The starting design is a nanobody (VHH) modelled against a DUF6894 domain-containing protein from Hyphomicrobiales. It sits with CDR1 against an acidic helical surface, CDR2 reaching from there into a nonpolar patch, and CDR3 along a strand and the adjoining loop. All structures are computed, and every outcome reflects a model's scoring of the interface rather than a measurement. Residues are numbered sequentially along each chain, not by an antibody scheme.

Target sequence: MPRYFVDTDDGTTSVVDREGFEFADPGAARNAAIRALRDMAADSLPDGTSRTFRVAVRANARTLLYSATLIFEGHWEKGLPGAGN

Starting design: QVQLQESGGGLVQAGGSLRLSCAASERNIRRYSFGWFRQGPGKEREFAAAITAYIGPTYYADSVKGRFTISRDNDKNTVYLQMNSLKPDDTAVYYCAAAKYGSSSDYNFESEYAYWGQGTQVTVSS

Predicted starting complex, target first:
């Protein structure tokens, strides 16, 4: 089976995959990366802060096959604490 | 606070297999990285294996690579170390350790782990 490398970033921690995973095809690797993205967001977003989550699927050290970014931006509306304006 | 309890240690003949378990008190272990460390007789504690949070890339000491497999079951809040082709040199107390997801990727250093089990003895006879 082909080997793919899945990097993650939950907004505070980046992990570069040096060992890789065997997947049947790059679509399977992408689906695993998207699941990780969802789980990282589910664990972190309830705190209300702005946050960026990233995943990447690589075929090797230099070949990027797929990437996904999930961005949360929250703000208080006008007239509330922390609204910025 | 995560409390960790190892089990599955014992006496096994060379060439045999054992599966260690590490039960965690935390219900959401997917957000933790886990490591297995071991301390042989008269030796310093050394890194054996790690599994990172979420997707779970794994990392092994050269001395165990290809023979040991770390895995986790997030539903059971348990981390496993499957040890195959055991050798007398694998005789040690095996410790489970946990770290919250942080900015460091030095999973082979003891200082990265905040929570530790009490250890389980593995003895491999010839």
């Amino acid at each position: 089976m082909p080997r793919y490398f899945v990097d993650t970033d939950d907004g505070t921690t980046s992990v570069v995959d040096r060992e890789g995973f065997e997947f049947a095809d790059p679509g399977a690797a992408r689906n695993a990366a998207i699941r990780a993205l969802r789980d990282m967001a589910a664990d972190s977003l309830p705190d209300g802060t702005s946050r960026t989550f990233r995943v990447a699927v690589r075929a090797n050290a230099r070949t990027l096959l797929y990437s996904a970014t999930l961005i949360f931006e929250g703000h208080w509306e006008k007239g509330l604490p922390g609204a910025g304006n | 606070q995560v409390q960790l309890q190892e089990s599955g240690g014992g006496l096994v003949q060379a060439g045999g297999s054992l599966r260690l378990s590490c039960a965690a008190s935390e219900r959401n272990i997917r957000r933790y990285s886990f490591g297995w460390f071991r301390q042989g007789p008269g030796k310093e504690r050394e890194f054996a294996a790690a599994i990172t949070a979420y997707i779970g890339p794994t990392y092994y000491a050269d001395s165990v690579k290809g023979r040991f497999t770390i895995s986790r079951d997030n539903d059971k809040n348990t981390v496993y170390l499957q040890m195959n082709s055991l050798k007398p040199d694998d005789t040690a107390v095996y410790y489970c350790a946990a770290a919250k997801y942080g900015s460091s990727s030095d999973y082979n250093f003891e200082s990265e782990y905040a929570y530790w089990g009490q250890g389980t003895q593995v003895t491999v006879s010839s």

In CDR1, N28 hydrogen-bonds to target D43, while R30 forms salt bridges with target D39 and D43. In CDR2, Y54 lies against target D39, M40 and D43 and hydrogen-bonds to the last, I55 touches target V6, F21 and A32, and P57 rests on target D17 and F21. In CDR3, Y101 hydrogen-bonds to target T8 and covers target D10, T13 and V15, while the backbone of G102 bonds to target T13. Framework K65 pairs with target E19. Each step changes binder residues in the baseline, the best design so far, which is initially this one.

The first step, S103I in CDR3, is far inferior by the score. The serine only grazes target T13, and the variant cannot be placed with confidence, so its contacts are unknown. A branched hydrocarbon may suit this polar edge poorly, but the slight original contact does not explain so large a loss.

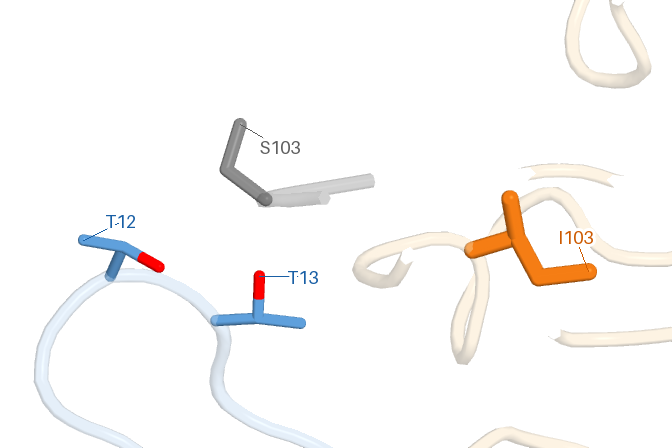
S103I near target T12 and T13, overlaid on the baseline pose, with the old side chain gray, the new one orange and target residues blue. These views use one predicted model apiece and draw its polar contacts as dashes; the text follows the consensus of the predictions, so the two can differ.

With P57K in CDR2, the design is predicted to bind much more weakly. Proline packs against target D17 and F21 and restricts the loop's backbone. Lysine could in principle pair with the aspartate, but no reliable pose emerges in this background.

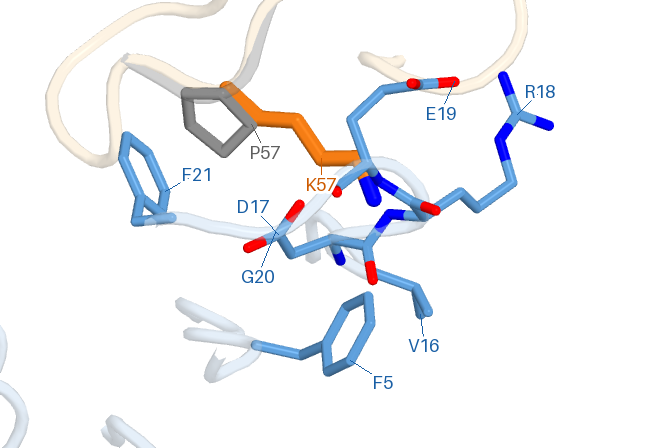
P57K overlaid on the baseline pose, near target D17, E19 and F21.

Combining T52L, P57D and Y59H in CDR2 gives a far inferior score. T52 has no consistent target contact and Y59 only brushes target R18 and E19, leaving P57 as the main contact replaced. An aspartate there might be repelled by target D17, although the placement is uncertain and no change is isolated.

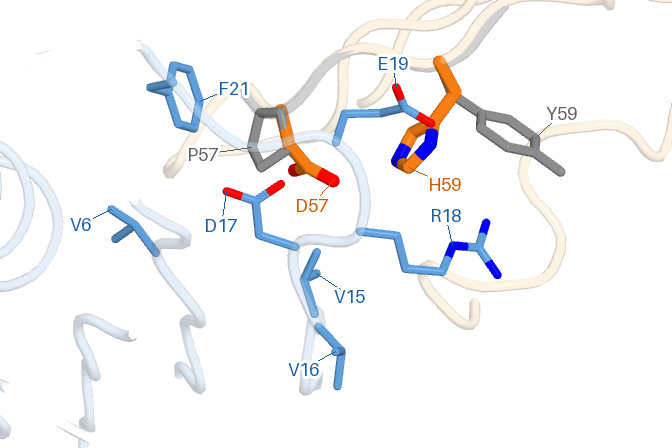
P57D and Y59H overlaid on the baseline pose, near target D17, R18, E19 and F21.

R30K in CDR1 is predicted to weaken binding greatly. Arginine bridges target D39 and D43 with its broad guanidinium group, whereas the lysine variant has no dependable pose. Keeping the positive charge is evidently not enough here, perhaps because a single amine spans two carboxylates less readily.

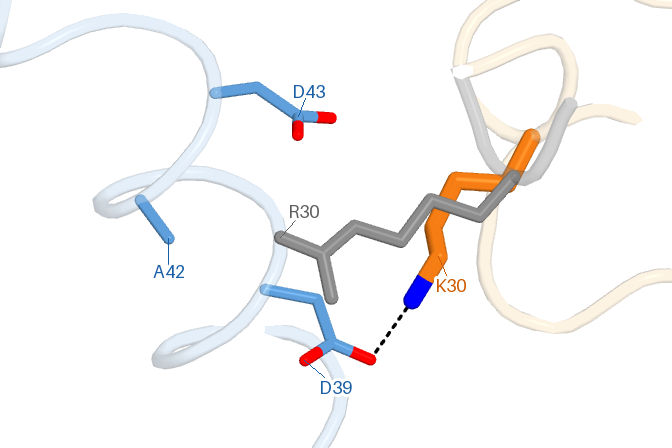
R30K with target D39, A42 and D43.

The next step joins Y54F, P57R and G102I, and is far inferior by the score. Phenylalanine lacks the hydroxyl that Y54 can offer target D43, arginine replaces the proline on target F21, and isoleucine adds bulk where the glycine backbone meets target T13. The resulting pose is unreliable, and any of the three could be responsible.

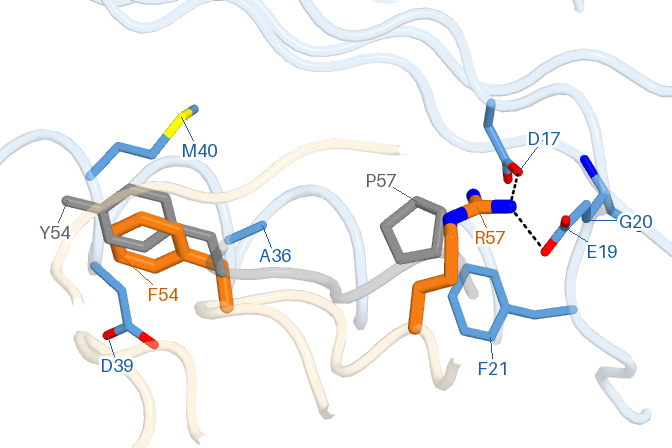
Y54F and P57R with target D17, F21, D39 and M40.

Much weaker binding is predicted for N28L, Y54W and G56Y together. N28 and Y54 both hydrogen-bond to target D43; leucine cannot do so, and tryptophan presents its donor differently. Tyrosine also puts a large ring where G56 scarcely reaches target F21. Lost bonds and crowding are both plausible, but the model does not settle on a pose.

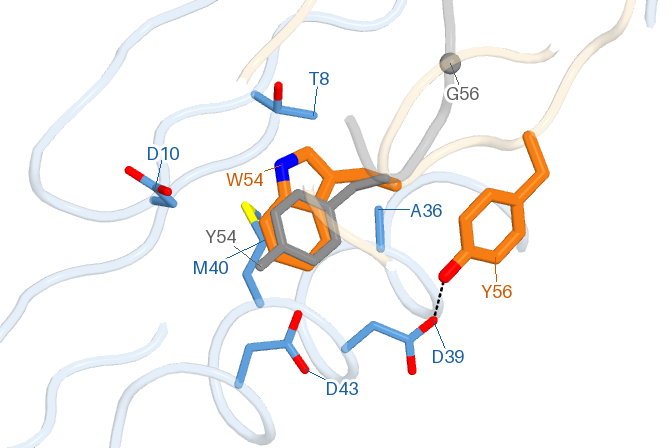
Y54W and G56Y with target T8, D10, M40 and D43.

Y54R alone scores far below the baseline. Arginine might seem a good partner for target D39 and D43, yet the variant finds no convincing placement. The tyrosine also lies against target M40, which suggests that this position needs a flat packing surface that charge cannot replace.

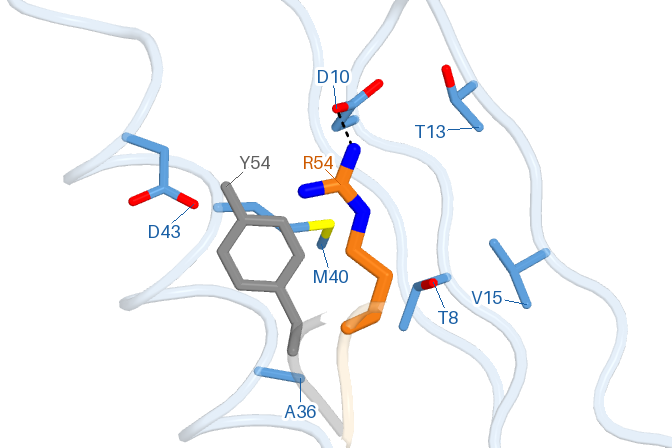
Y54R with target D10, A36, M40 and D43.

When N28H, R31H and G102S are made together, predicted binding is much weaker. N28 bonds to target D43, R31 lightly touches it, and the G102 backbone bonds to target T13. Histidine is mostly neutral at physiological pH, so CDR1 probably loses charge facing the acidic helix, though the uncertain pose leaves the cause open.

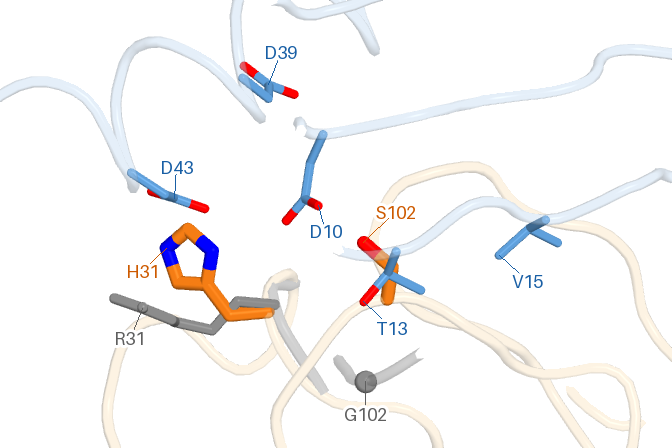
R31H and G102S overlaid on the baseline pose, near target T13, D39 and D43.

The CDR2 combination T52L, I55A and P57M is inferior by the score. Position 52 makes no steady contact to begin with, but alanine removes most of the side chain touching target V6, F21 and A32, and flexible methionine replaces the proline on target D17 and F21. Packing may suffer, although no trustworthy pose confirms it.

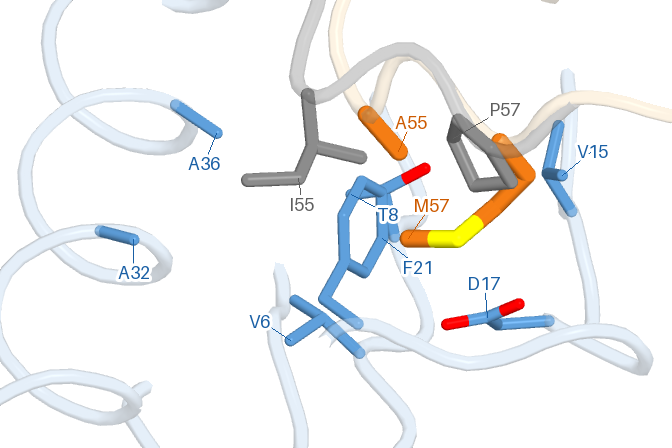
P57M and I55A overlaid on the baseline pose, near target V6, D17, F21 and A32.

R30S, Y54F and S103Q yield a design predicted to bind more weakly, with no well-defined pose. The first two remove groups that bond to target D39 and D43, and the third lengthens a side chain that hardly meets target T13. Stripping partners from the aspartates with nothing in exchange is a possible cause.

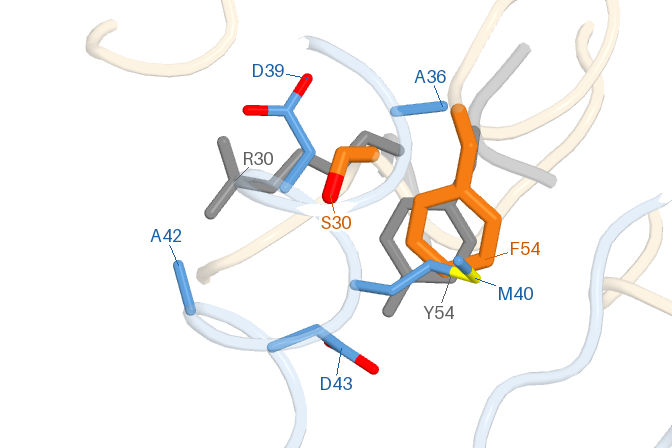
Y54F and R30S with target D39, M40 and D43.

On its own, G102Y is inferior by the score. Glycine bonds to target T13 through its backbone, which tyrosine could in principle also do, but the variant's position is unresolved. The close approach may leave little room for a side chain.

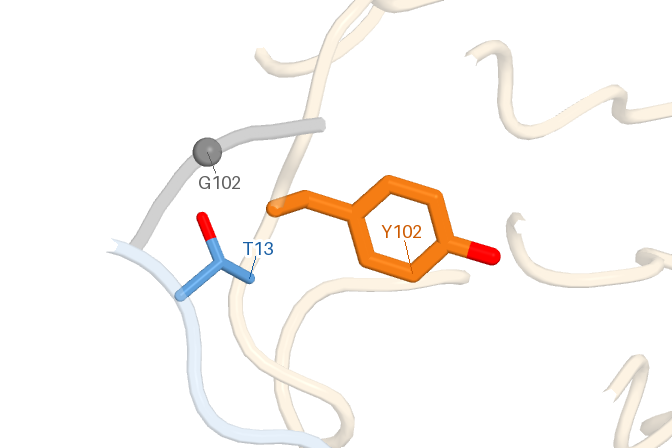
G102Y overlaid on the baseline pose, beside target T13.

A step combining R31K, P57L and G102V is predicted to bind far more weakly. R31K keeps the charge at a marginal contact with target D43, while the others replace the proline on target D17 and F21 and the glycine at target T13. Both of those residues influence loop shape, but without a credible pose the effects cannot be separated.

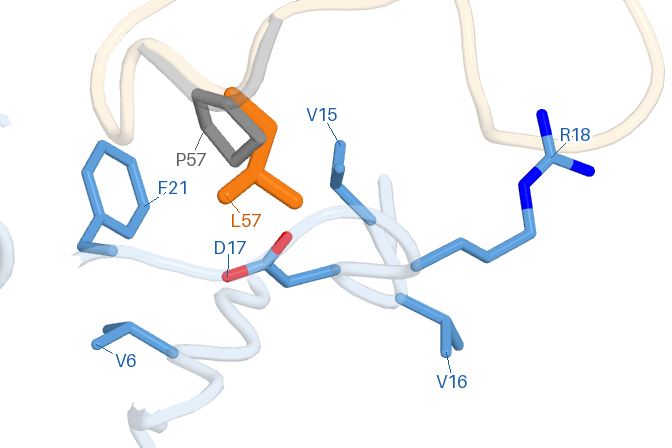
P57L overlaid on the baseline pose, near target V15, D17 and F21.

For G102F, the score is far inferior. As with tyrosine, a ring replaces the glycine that bonds to target T13, and no firm pose results. This again suggests a lack of space, although the contacts do not say why phenylalanine fares worse.

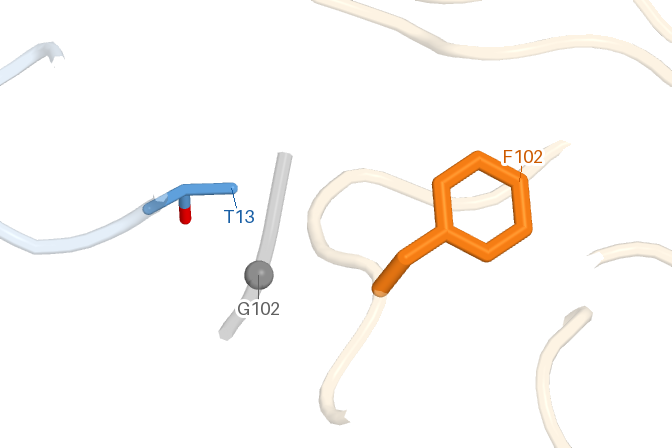
G102F overlaid on the baseline pose, beside target T13.

G102T is also predicted to bind more weakly. Even this modest polar side chain leaves the model unsure of the pose. Together, the single changes suggest that the backbone bond to target T13 depends on glycine's small size or conformational freedom.

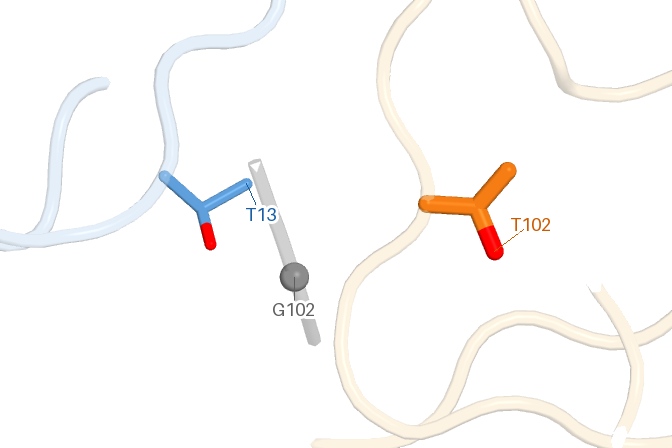
G102T overlaid on the baseline pose, beside target T13.

I55V in CDR2 is superior by the score and becomes the baseline. Isoleucine touches target V6, F21 and A32, whereas valine, one carbon smaller, retains only V6. Meanwhile, binder Y101 gains packing against target T8 and hydrogen bonds to the backbone of target T8 and T13. The smaller residue may let the nanobody settle so that CDR3 fits better, trading local contacts for others elsewhere.

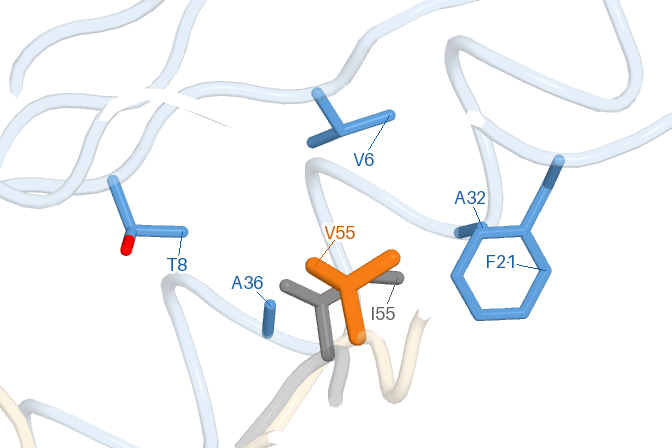
I55V with target V6, T8, F21 and A32.

Against this baseline, Y54V, V55A and D106N together are predicted to bind much more weakly. Y54 now covers target A36 as well as D39, M40 and D43, V55 rests on target V6, and D106 in CDR3 forms a salt bridge with target R18. The changes shrink both packing residues and neutralize the aspartate, so the loss of a reliable pose has several possible sources.

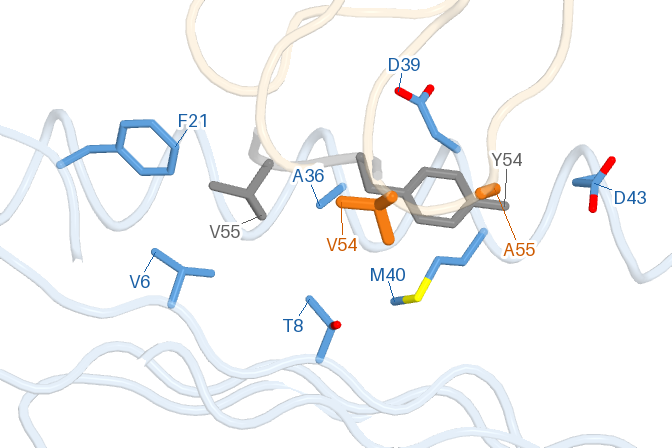
Y54V and V55A with target V6, A36, M40 and D43.

D106S by itself is far inferior by the score. Serine is too short and uncharged to reproduce the salt bridge with target R18, and the variant is not confidently placed. This points to the charge pair as an important support for CDR3.

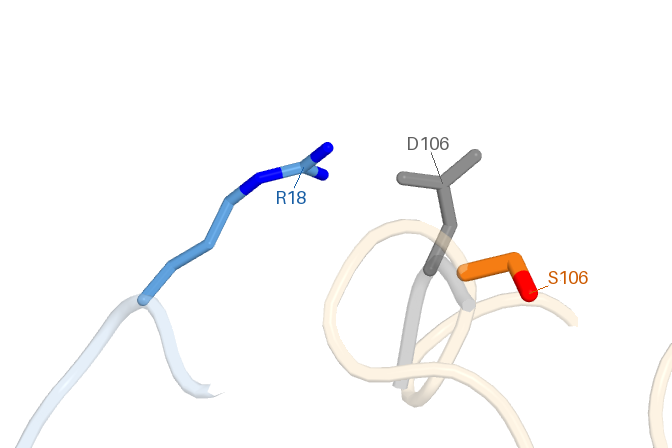
D106S with target R18.

With N28R, R30S and P57K, the design is predicted to bind more tightly, and all three changes enter the baseline. R28 replaces a hydrogen bond to target D43 with a salt bridge and packs against target A42 and D43. S30 gives up the salt bridges to target D39 and D43, barely reaching either. K57 keeps the proline's contact with target F21 and adds packing and a salt bridge at target D17. Elsewhere, binder Y59 loses contact with target E19, and binder Y101 with target M40.

The new arginine may take over part of the role of R30, but no change can be credited individually. P57K alone and R30S in another combination both scored poorly earlier, so their value appears to depend on the surrounding residues, which now include V55.

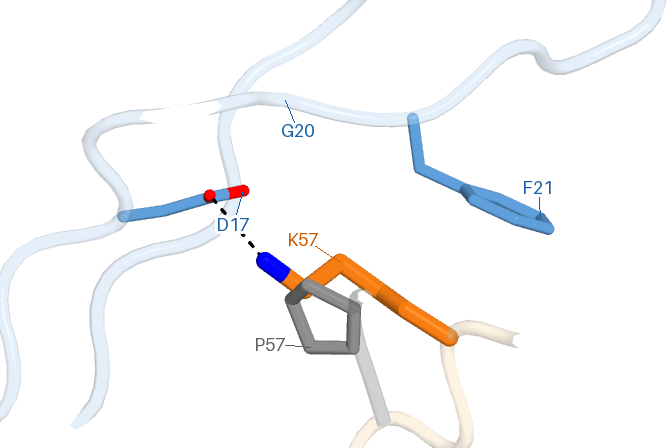
P57K with target D17, G20 and F21.

R28G is predicted to weaken binding sharply. Glycine removes the side chain that packs against target A42 and salt-bridges to target D43, and the pose becomes uncertain. With serine at position 30, CDR1 probably relies on R28 to hold the helix, although added loop flexibility could also contribute.

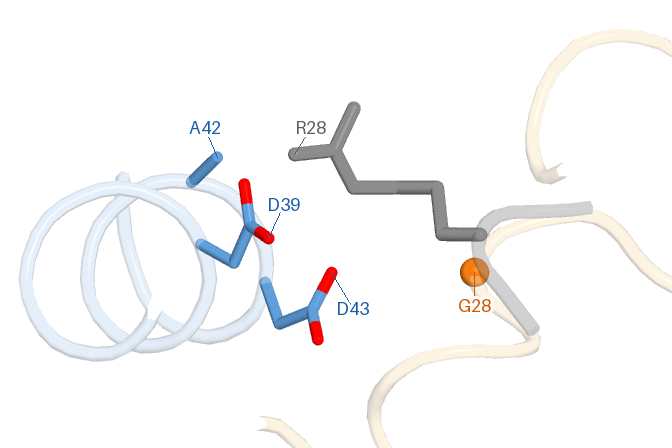
R28G overlaid on the baseline pose, near target D39, A42 and D43.

The best design overall carries N28R, R30S, I55V and P57K. It is far superior to the start by the score, though its predicted interface is only moderately confident.

Final design: QVQLQESGGGLVQAGGSLRLSCAASERRISRYSFGWFRQGPGKEREFAAAITAYVGKTYYADSVKGRFTISRDNDKNTVYLQMNSLKPDDTAVYYCAAAKYGSSSDYNFESEYAYWGQGTQVTVSS

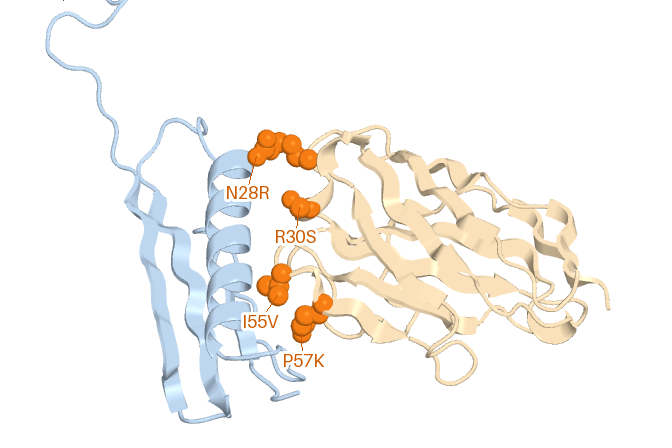
The final complex, with the target pale blue, the binder pale orange and the side chains that differ from the start as orange spheres.

For this target, the predictions favor a binder that pairs charges around a closely fitted center. The acidic helix calls for an arginine reaching target D43, here R28 with R31 packed alongside, and for tyrosine at binder position 54 to cover target A36, D39 and M40 while bonding to D43. Valine suits position 55 against target V6. In this setting, lysine at 57 lies on target F21 and pairs with target D17, while aspartate at 106 pairs with target R18. Y101, never varied, contacts target T8, D10, T13 and V15, supported by a backbone bond from binder S105 to target R18 and by binder Y107 against target E19.

The predictions disfavor replacing glycine at 102, placing isoleucine at 103, exchanging Y54 or neutralizing D106. They also argue against removing the CDR1 arginine that bridges to target D43 unless another takes its place.